Designing a minibinder against glutamine cyclotransferase

The target is glutamine cyclotransferase from Corynebacterium.

Target sequence: MIVAMPSNHRLFTPYAIALCTSLGLLLGGCQSAEQQQPEAMQVEILETRPFDPSVFTQGIEVTDHGLLVSSGMYGQSSIFYRDDQGNRLHEQQLEPELFGEGSTQFGNTVWQLTWRAGEAIERDATTLEQRRRVQYEGEGWGLCSFDDVLVMSDGTSTLRLLDPHSFEERTRLEVQGLSSADSKINELACVQGDDGREVYANVFLSTNVLKISLDDDSAELRGLIDASSVPNRAVSNPDHVLNGIANIPGSDEFWITGKRWPDIYRVRFH

Starting binder: NSEEIFELQMEMQDLRLQLVRVMRAEAELEASGSGGSRSPTGKELERTRKRLQRQIEEIHRILLVMMSQ

The two are predicted to dock like this:
């Protein structure tokens, strides 16, 4: 035994930390455990504005055309831009058998998911008129974009990374560090930060918001945001939950709202 | 309890999709000309639509009670 090199206090953290996933407390395993523990975060409400209780909110995103809004429900689904006065611009109704889900702008295109039809709708970004439809496997929930990729959720703990022009799946990433209670990933906001890409996500039927670090081959939970303090003034219904998150470009601020909510909140997470 | 609420919400959405399909079938039958909604098919579609509407209302009432508990 090399007594001079390894001290007894070094042994309190041996390979158990290096195998920390299975053995506990030793060595560099401490770094792995800390990387797997999300920051507990809170919501600061900066502003409250009227929203639209007729919207079954499935997606929002700030754009140069206004707030892009995707609204769900069979027979009632639509997509439109909302201006500063609350007017709906370029509203397009979906076919009654389609349930509108997340949406995002990429260049001159808007992509809109459907819940269970296995279809995404490619739209002109100015008029929101449908150009074509593409097929994908399974359900579609949330959608947001970076400058070279779409990020899609499907109500599981995975994120799909898609080609923004073809909608073809490049890869799927299991989000590391989620509890089972936080595994139904819903609406998304993509944020290009100085330190890398972040995805902010609603969790289905939860007031938790996930802050996810994203790169080409991994997704990790970095922050768990408790949004339970954000008022829900919607007509009482189990469906009328927190859903809808949009980054305000060039800032650390977001719009958040919910399904059938009469309010939209400008917030910061800390 | 939240799993039960989720299951009822999914059932209600399945019924709403069926309802939309029946209503579309009623509209297409009416547009097809003579016999339309008065036909045996049209009367069956109407009965189905009304049944689906009642089922959706019942699930909605159950959800409201569960939420008020």
């Amino acid at each position: 035994m090399i007594v001079a090199m390894p001290s007894n206090h070094r042994l309190f953290t041996p390979y158990a930390i290096a195998l920390c996933t299975s053995l506990g407390l030793l060595l560099g395993g401490c770094q792995s455990a800390e990387q797997q523990q999300p920051e507990a975060m809170q919501v600061e409400i900066l502003e409250t504005r009227p929203f639209d209780p007729s919207v079954f909110t499935q997606g929002i995103e700030v754009t140069d055309h206004g707030l892009l809004v995707s609204s769900g429900m069979y027979g009632q689904s639509s997509i439109f831009y909302r201006d500063d006065q609350g007017n709906r611009l370029h509203e397009q109704q979906l076919e009654p058998e389609l349930f509108g889900e997340g949406s995002t702008q990429f260049g001159n295109t808007v992509w809109q998911l459907t819940w269970r039809a296995g279809e995404a709708i490619e739209r002109d970004a100015t008029t929101l008129e449908q150009r074509r439809r593409v097929q994908y496997e399974g359900e579609g929930w949330g959608l947001c974009s970076f400058d070279d990729v779409l990020v899609m959720s499907d109500g599981t703990s995975t994120l799909r990374l898609l080609d923004p022009h073809s909608f073809e799946e490049r890869t799927r990433l299991e989000v590391q560090g989620l509890s089972s209670a936080d595994s139904k990933i819903n609406e998304l906001a993509c944020v290009q930060g100085d330190d890398g890409r972040e995805v902010y996500a609603n969790v289905f039927l939860s007031t938790n918001v996930l802050k996810i670090s994203l790169d080409d081959d991994s997704a990790e939970l970095r922050g768990l945001i408790d949004a339970s303090s954000v008022p829900n003034r919607a007509v009482s219904n189990p469906d009328h939950v927190l859903n809808g998150i949009a980054n305000i470009p060039g800032s650390d601020e977001f719009w958040i709202t919910g399904k059938r909510w009469p309010d939209i909140y400008r917030v910061r997470f800390h | 309890n939240s799993e039960e609420i989720f299951e009822l919400q999914m059932e209600m959405q399945d019924l709403r999709l069926q309802l939309v399909r029946v209503m579309r079938a009623e509209a297409e039958l009416e547009a097809s000309g003579s016999g339309g909604s008065r036909s045996p098919t049209g009367k069956e579609l109407e009965r189905t639509r009304k049944r689906l509407q009642r089922q959706i209302e019942e699930i909605h009432r159950i959800l409201l009670v569960m939420m008020s508990q």

All structures and binding effects here are computed rather than measured, and may be mistaken.

Q: In the starting binder's first helix, S2 has no lasting contact with the target and M12 only grazes target D239. How does S2M/M12R change affinity?

A: It probably raises it. M2 now rests against target L205 and R12 forms a salt bridge with D239, while binder R24 stops nestling against target E97 but keeps their charge pairing. A new hydrophobic contact and a positive charge beside an acid could both help, so neither takes sole credit. This mutant becomes the best design so far.

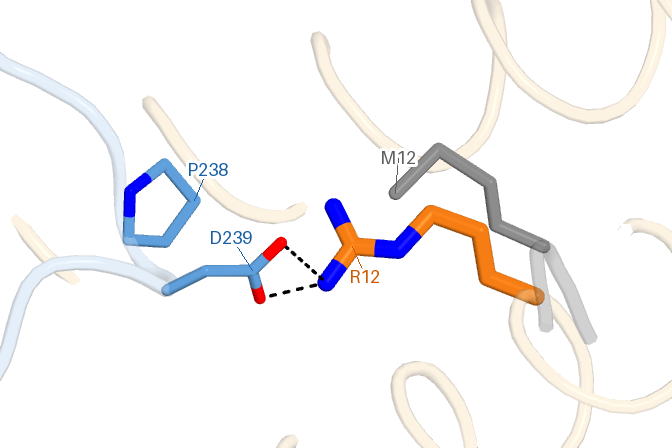
M12R near target P238 and D239, with the old side chain gray, the new one orange and the target's residues blue. Dashes in these pictures mark polar contacts in a single prediction; the text follows the consensus of the predictions, so the two can differ.

Q: Binder I5 brushes target L205, and binder L17 lies against target Y74 and E97. Does binding survive I5W/L17H intact?

A: No, it is predicted to weaken. W5 reaches target P238 and binder M67 picks up target N237, but H17 keeps only Y74, and binder Q9 loses a hydrogen bond to target D239. The more polar histidine may suit its spot less well than leucine, though the bulky tryptophan could also be responsible. Both replacements are dropped.

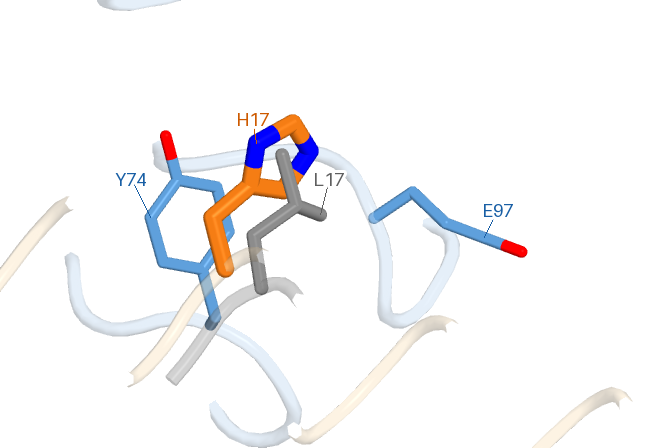
L17H beside target Y74 and E97.

Q: Binder D14 forms a salt bridge with target R116, and binder R24 forms another with target E97. Is binding gained or reduced with D14A/R24N?

A: Sharply reduced, by prediction. The mutant cannot be placed reliably on the target, so its contacts are unknown. Alanine cannot pair with R116, and asparagine may be too short to reach the surface around E97, but the two effects cannot be separated. Neither replacement is kept.

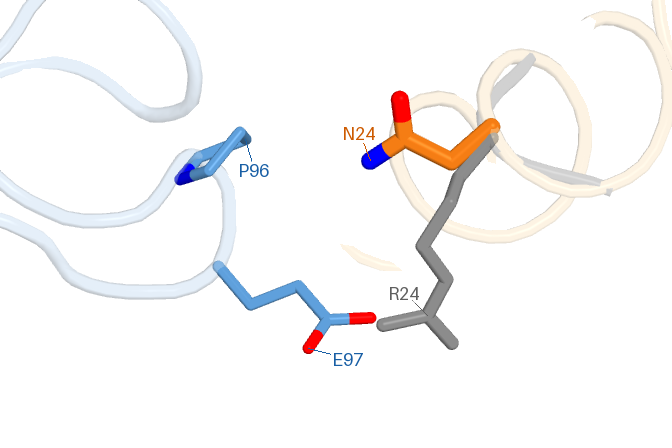
R24N near target P96 and E97, with the mutant superimposed on the earlier design's pose.

Q: Binder R12 pairs with target D239, while H60, on the binder's second helix, skims target N237 and P238. Would R12L/H60W likely compromise the binder's hold?

A: Yes, it likely would. W60 makes fuller contact with N237 and P238, but L12 has no regular partner, and binder Q9 slips away from target L205. A plausible reading is that the larger ring does not make up for the lost salt bridge. The best design so far keeps R12 and H60.

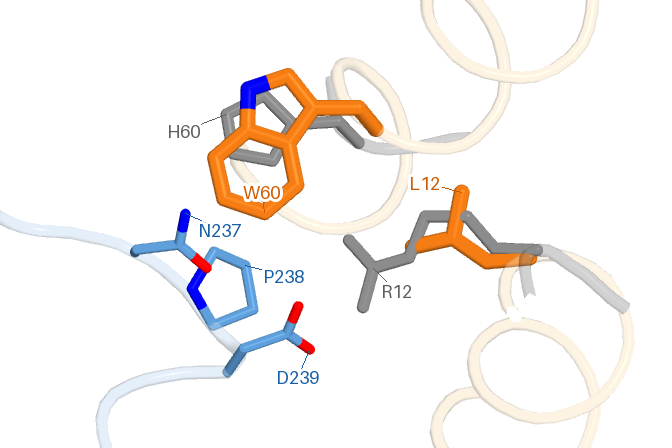
R12L/H60W with target N237, P238 and D239.

Q: Binder R24 is linked to target E97 by a salt bridge. What does R24M alone do to affinity?

A: It probably raises it. M24 settles against both target P96 and E97, and the mutant improves even though binder Q9 gives up its hydrogen bond to target D239. A flexible, nonpolar chain seems to gain more from the proline ring and the carbons of the glutamate than arginine gains from an exposed charge pair. This is now the best design so far.

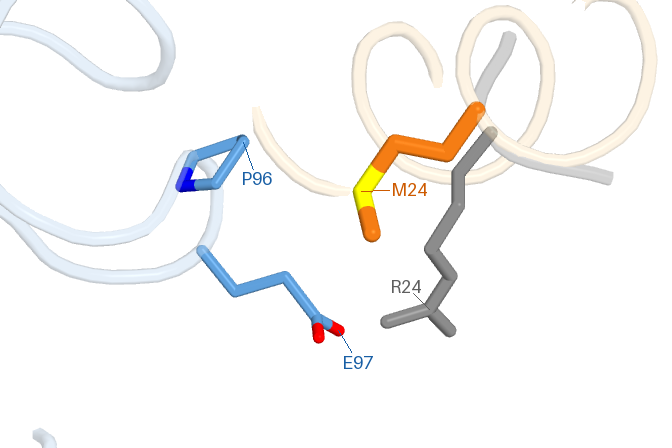
R24M beside target P96 and E97.

Q: Binder R12 bridges to target D239, and binder L17 sits against target Y74 and E97. Does binding come through R12H/L17M intact?

A: No, it is predicted to weaken greatly, and no trustworthy arrangement of the complex emerges. Histidine is shorter than arginine and mostly uncharged at neutral pH, so it probably cannot sustain the salt bridge. That agrees with the R12L mutant, although methionine at 17 may add to the loss. Both replacements are set aside.

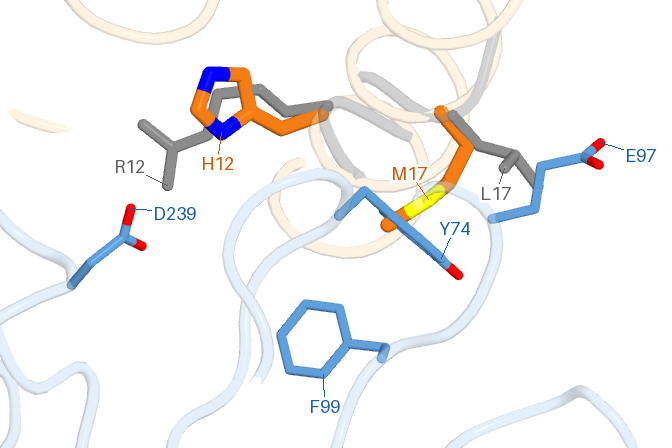
R12H/L17M near target Y74, E97, F99 and D239, with the mutant overlaid on the earlier design's pose.

Q: Binder D14 pairs with target R116, and binder L63 leans on target P238. Is binding gained or reduced with D14L/L63M?

A: Reduced, in the model. M63 still meets P238, whereas L14 makes only glancing contact with R116. The missing salt bridge is the likelier cause, since both mutants that remove this acid fare worse, though each carries a second replacement. D14 and L63 stay.

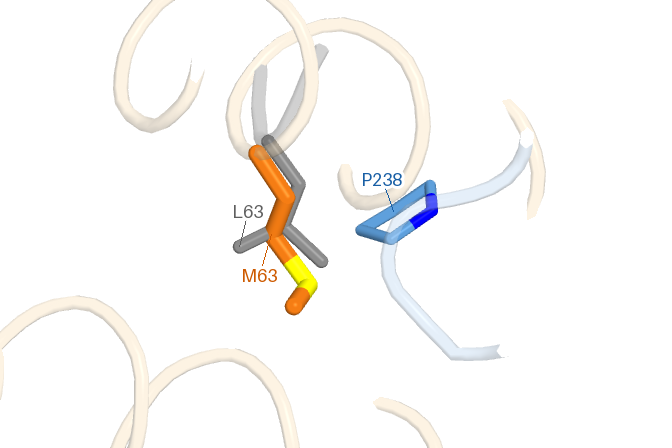
L63M next to target P238.

Q: Binder R16 lies along target M73 and forms a salt bridge with target D239, while binder M24 covers target P96 and E97. Is R16E/M24Y likely to compromise the binder's hold?

A: Yes, probably severely. The prediction yields no dependable binding position. Glutamate at 16 would face D239 with a like charge, turning attraction into repulsion, and a rigid tyrosine may not fit where methionine does. Either could account for the result, and neither is carried forward.

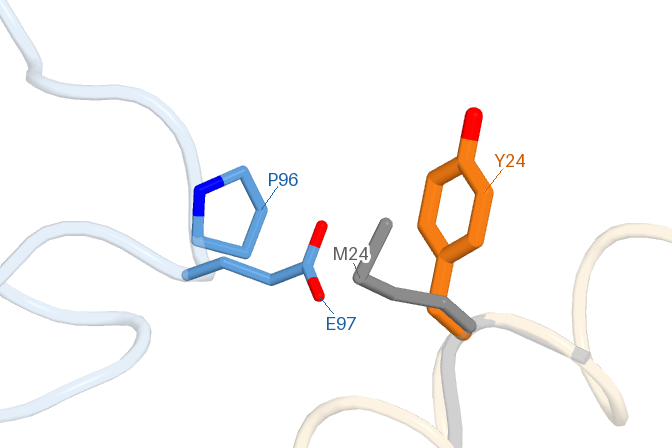
M24Y near target P96 and E97, with the mutant placed on the earlier design's pose.

Q: Binder M10 rests on target W115, and binder L64 on target P238. How does M10L/L64F affect affinity?

A: It probably leaves it about the same. L10 retains W115, F64 meets target S236 instead of P238, and binder M67 adds a contact with target L205. Both positions appear to accept another hydrophobic side chain, unless a gain at one hides a loss at the other. The best design so far stays as it is.

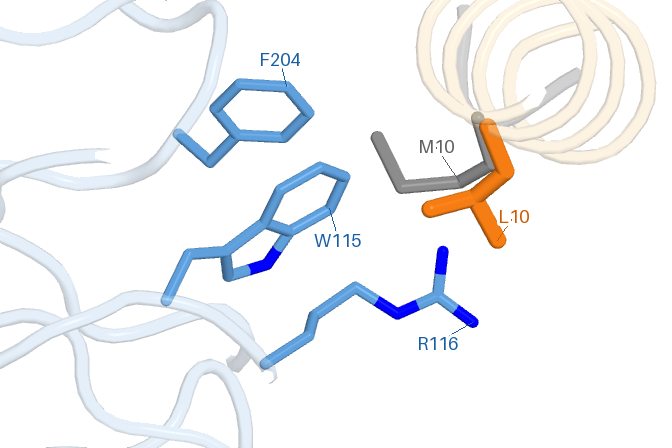
M10L among target W115, R116 and F204.

Q: Binder M2 and Q9 both touch target L205. Does binding survive M2F/Q9M intact?

A: Yes, and it is predicted to improve. F2 spans target K184 and L205, while M9 reaches target F204, L205 and D239. Glutamine at 9 has already lost its hydrogen bond to D239, so a nonpolar chain of similar length plausibly makes better use of the hydrophobic patch at F204 and L205. The phenylalanine may also contribute. Both replacements enter the best design so far.

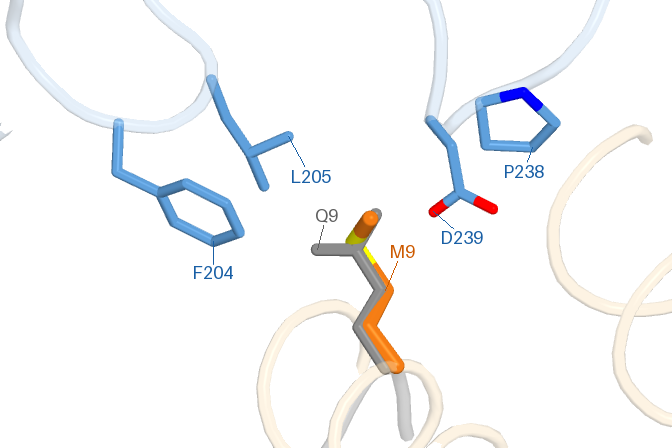
Q9M with target F204, L205, P238 and D239.

Q: Binder L17 contacts target Y74 and E97, and binder L64 contacts target P238. Does L17N/L64M gain binding or reduce it?

A: It is expected to reduce it. M64 stays on P238, but N17 holds only Y74, and binder R21 loses its salt bridge with E97. As with histidine, a polar residue at 17 gives up the E97 contact, suggesting that leucine's nonpolar bulk helps seat this stretch of helix. The mutant is not kept.

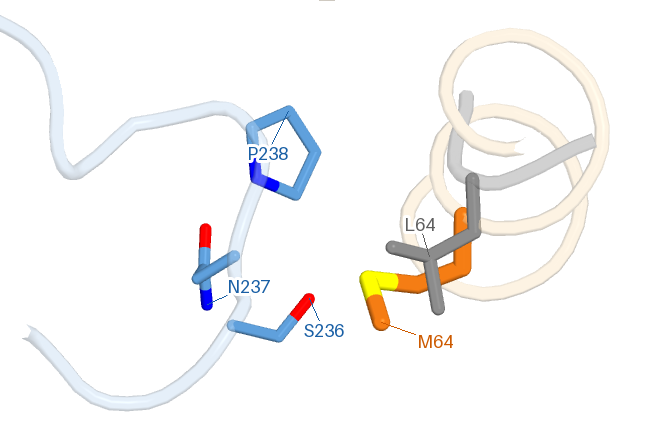
L64M near target S236, N237 and P238.

Q: Binder I59, in the second helix, makes no persistent contact with the target. Would I59L likely loosen the binder's hold?

A: Unlikely; the hold probably stays much the same. L59 also remains clear of the target. Binder Q13 gains a contact with target M73, without evident benefit. A swap between similar side chains away from the interface would be expected to matter little, and I59 is retained.

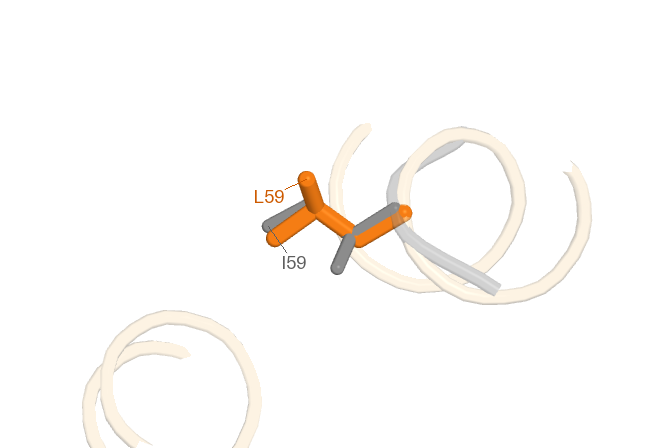
I59L, with no target residue close enough to be drawn.

Q: Binder Q13, midway along the first helix, lies against target W115. How does Q13P change affinity for the target?

A: It probably lowers it drastically, and the binder's place on the target becomes uncertain. Proline lacks the backbone amide hydrogen that a helix needs and tends to kink it, which could displace contacts on both sides. The result may therefore say more about the helix than about glutamine itself. Q13 stays.

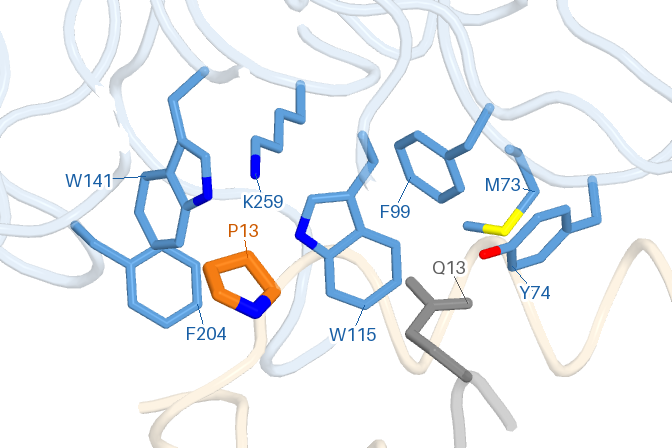
Q13P near target M73, Y74, W115 and F204, with the mutant superimposed on the earlier design's pose.

Q: Binder M9 touches target F204, L205 and D239, and binder L17 touches target Y74 and E97. Is binding left intact by M9I/L17M?

A: No, the prediction is that it weakens. M17 preserves both contacts, but I9 keeps only L205. Isoleucine is shorter and branches close to the backbone, so position 9 seems to need reach as well as hydrophobicity. A cost from M17 cannot be excluded, as the other mutant carrying it also fares worse. Neither replacement is adopted.

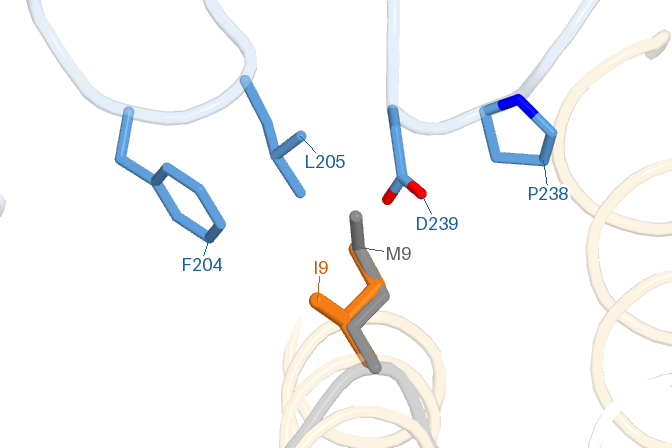
M9I with target F204, L205, P238 and D239.

Q: Binder L64 sits against target P238. Is binding gained or reduced with L64E?

A: Neither; predicted binding is essentially unchanged. E64 still touches P238, perhaps through its carbon stem while the charge points toward water. Together with the L64F mutant, this suggests an undemanding position at the rim of the interface. The best design so far keeps L64.

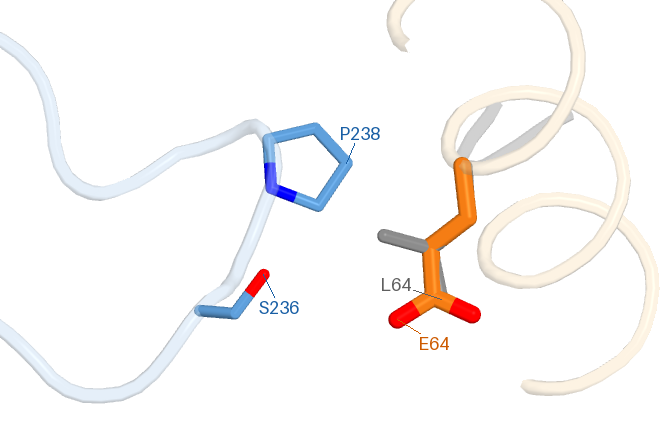
L64E beside target S236 and P238.

Q: Binder F2 lies across target K184 and L205, while binder E28 has no stable partner on the target. Would F2S/E28K likely compromise the hold?

A: Unlikely; it probably stays about the same. Neither S2 nor K28 engages the target consistently. The phenylalanine's contacts thus seem to be worth little, unless K28 somehow compensates. This hints that M9 and R12 supply most of the gains they earlier shared with position 2, though neither is tested alone. F2 and E28 remain.

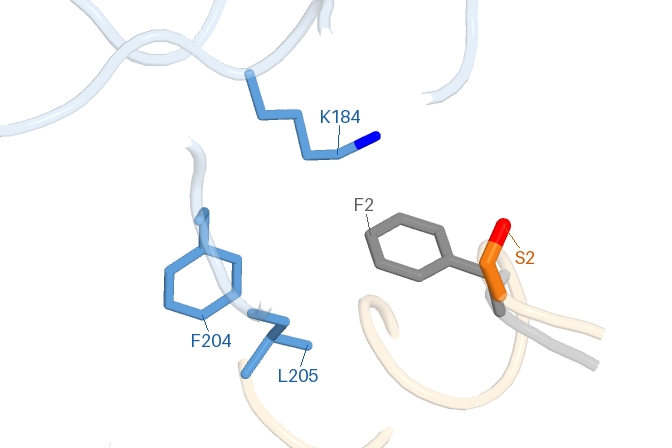
F2S near target K184, F204 and L205.

Q: Binder R21 rests against target E97 and forms a salt bridge with it. How does R21K change affinity?

A: It probably makes little difference, although K21 no longer holds on to the target. The contacts do not explain this, but an exposed salt bridge may add little, or lysine's charge may still attract E97 from a distance. R21 is kept.

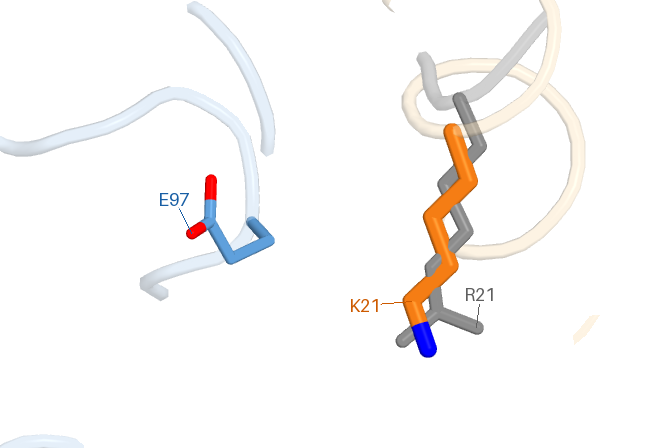
R21K beside target E97.

The best design overall is the one reached with M2F/Q9M, which differs from the start by S2F/Q9M/M12R/R24M. It is predicted to bind far better than the starting binder, and its interface is modelled with confidence.

Final binder: NFEEIFELMMERQDLRLQLVRVMMAEAELEASGSGGSRSPTGKELERTRKRLQRQIEEIHRILLVMMSQ

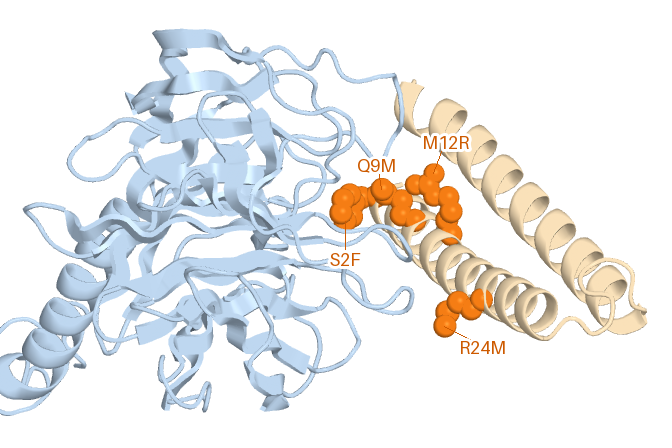
The whole final complex, with the target pale blue, the binder pale orange and the side chains that differ from the start as orange spheres.

Q: What does this target want from a binder?

A: The predictions favor an unbroken first helix laid across the target's loops. On the hydrophobic side, they favor a long, flexible methionine at binder position 9 for target F204 and L205, leucine at 17 for target Y74 and E97, and methionine at 24 for target P96 and E97. For charge pairing, they favor arginines at binder positions 12 and 16 facing target D239, and aspartate at 14 near target R116. Apart from position 24, these preferences are inferred from paired replacements.

Binder M10 and Q13 cover target W115, and leucine appears to serve equally well at 10. Binder F6 meets target K184 and F204, and V20 meets target Y74 and P96, but neither is varied. The second helix adds H60 against target N237 and L63, L64 and M67 against target P238. Binder positions 2, 21, 28, 59 and 64 look tolerant of the replacements tried.

The predictions argue against proline within the first helix, an acid at 16, loss of the charge at 12 or 14, polar residues at 17 and a short, branched side chain at 9. Asparagine and tyrosine at 24 are also suspect, since each appears only in a mutant predicted to bind far more weakly.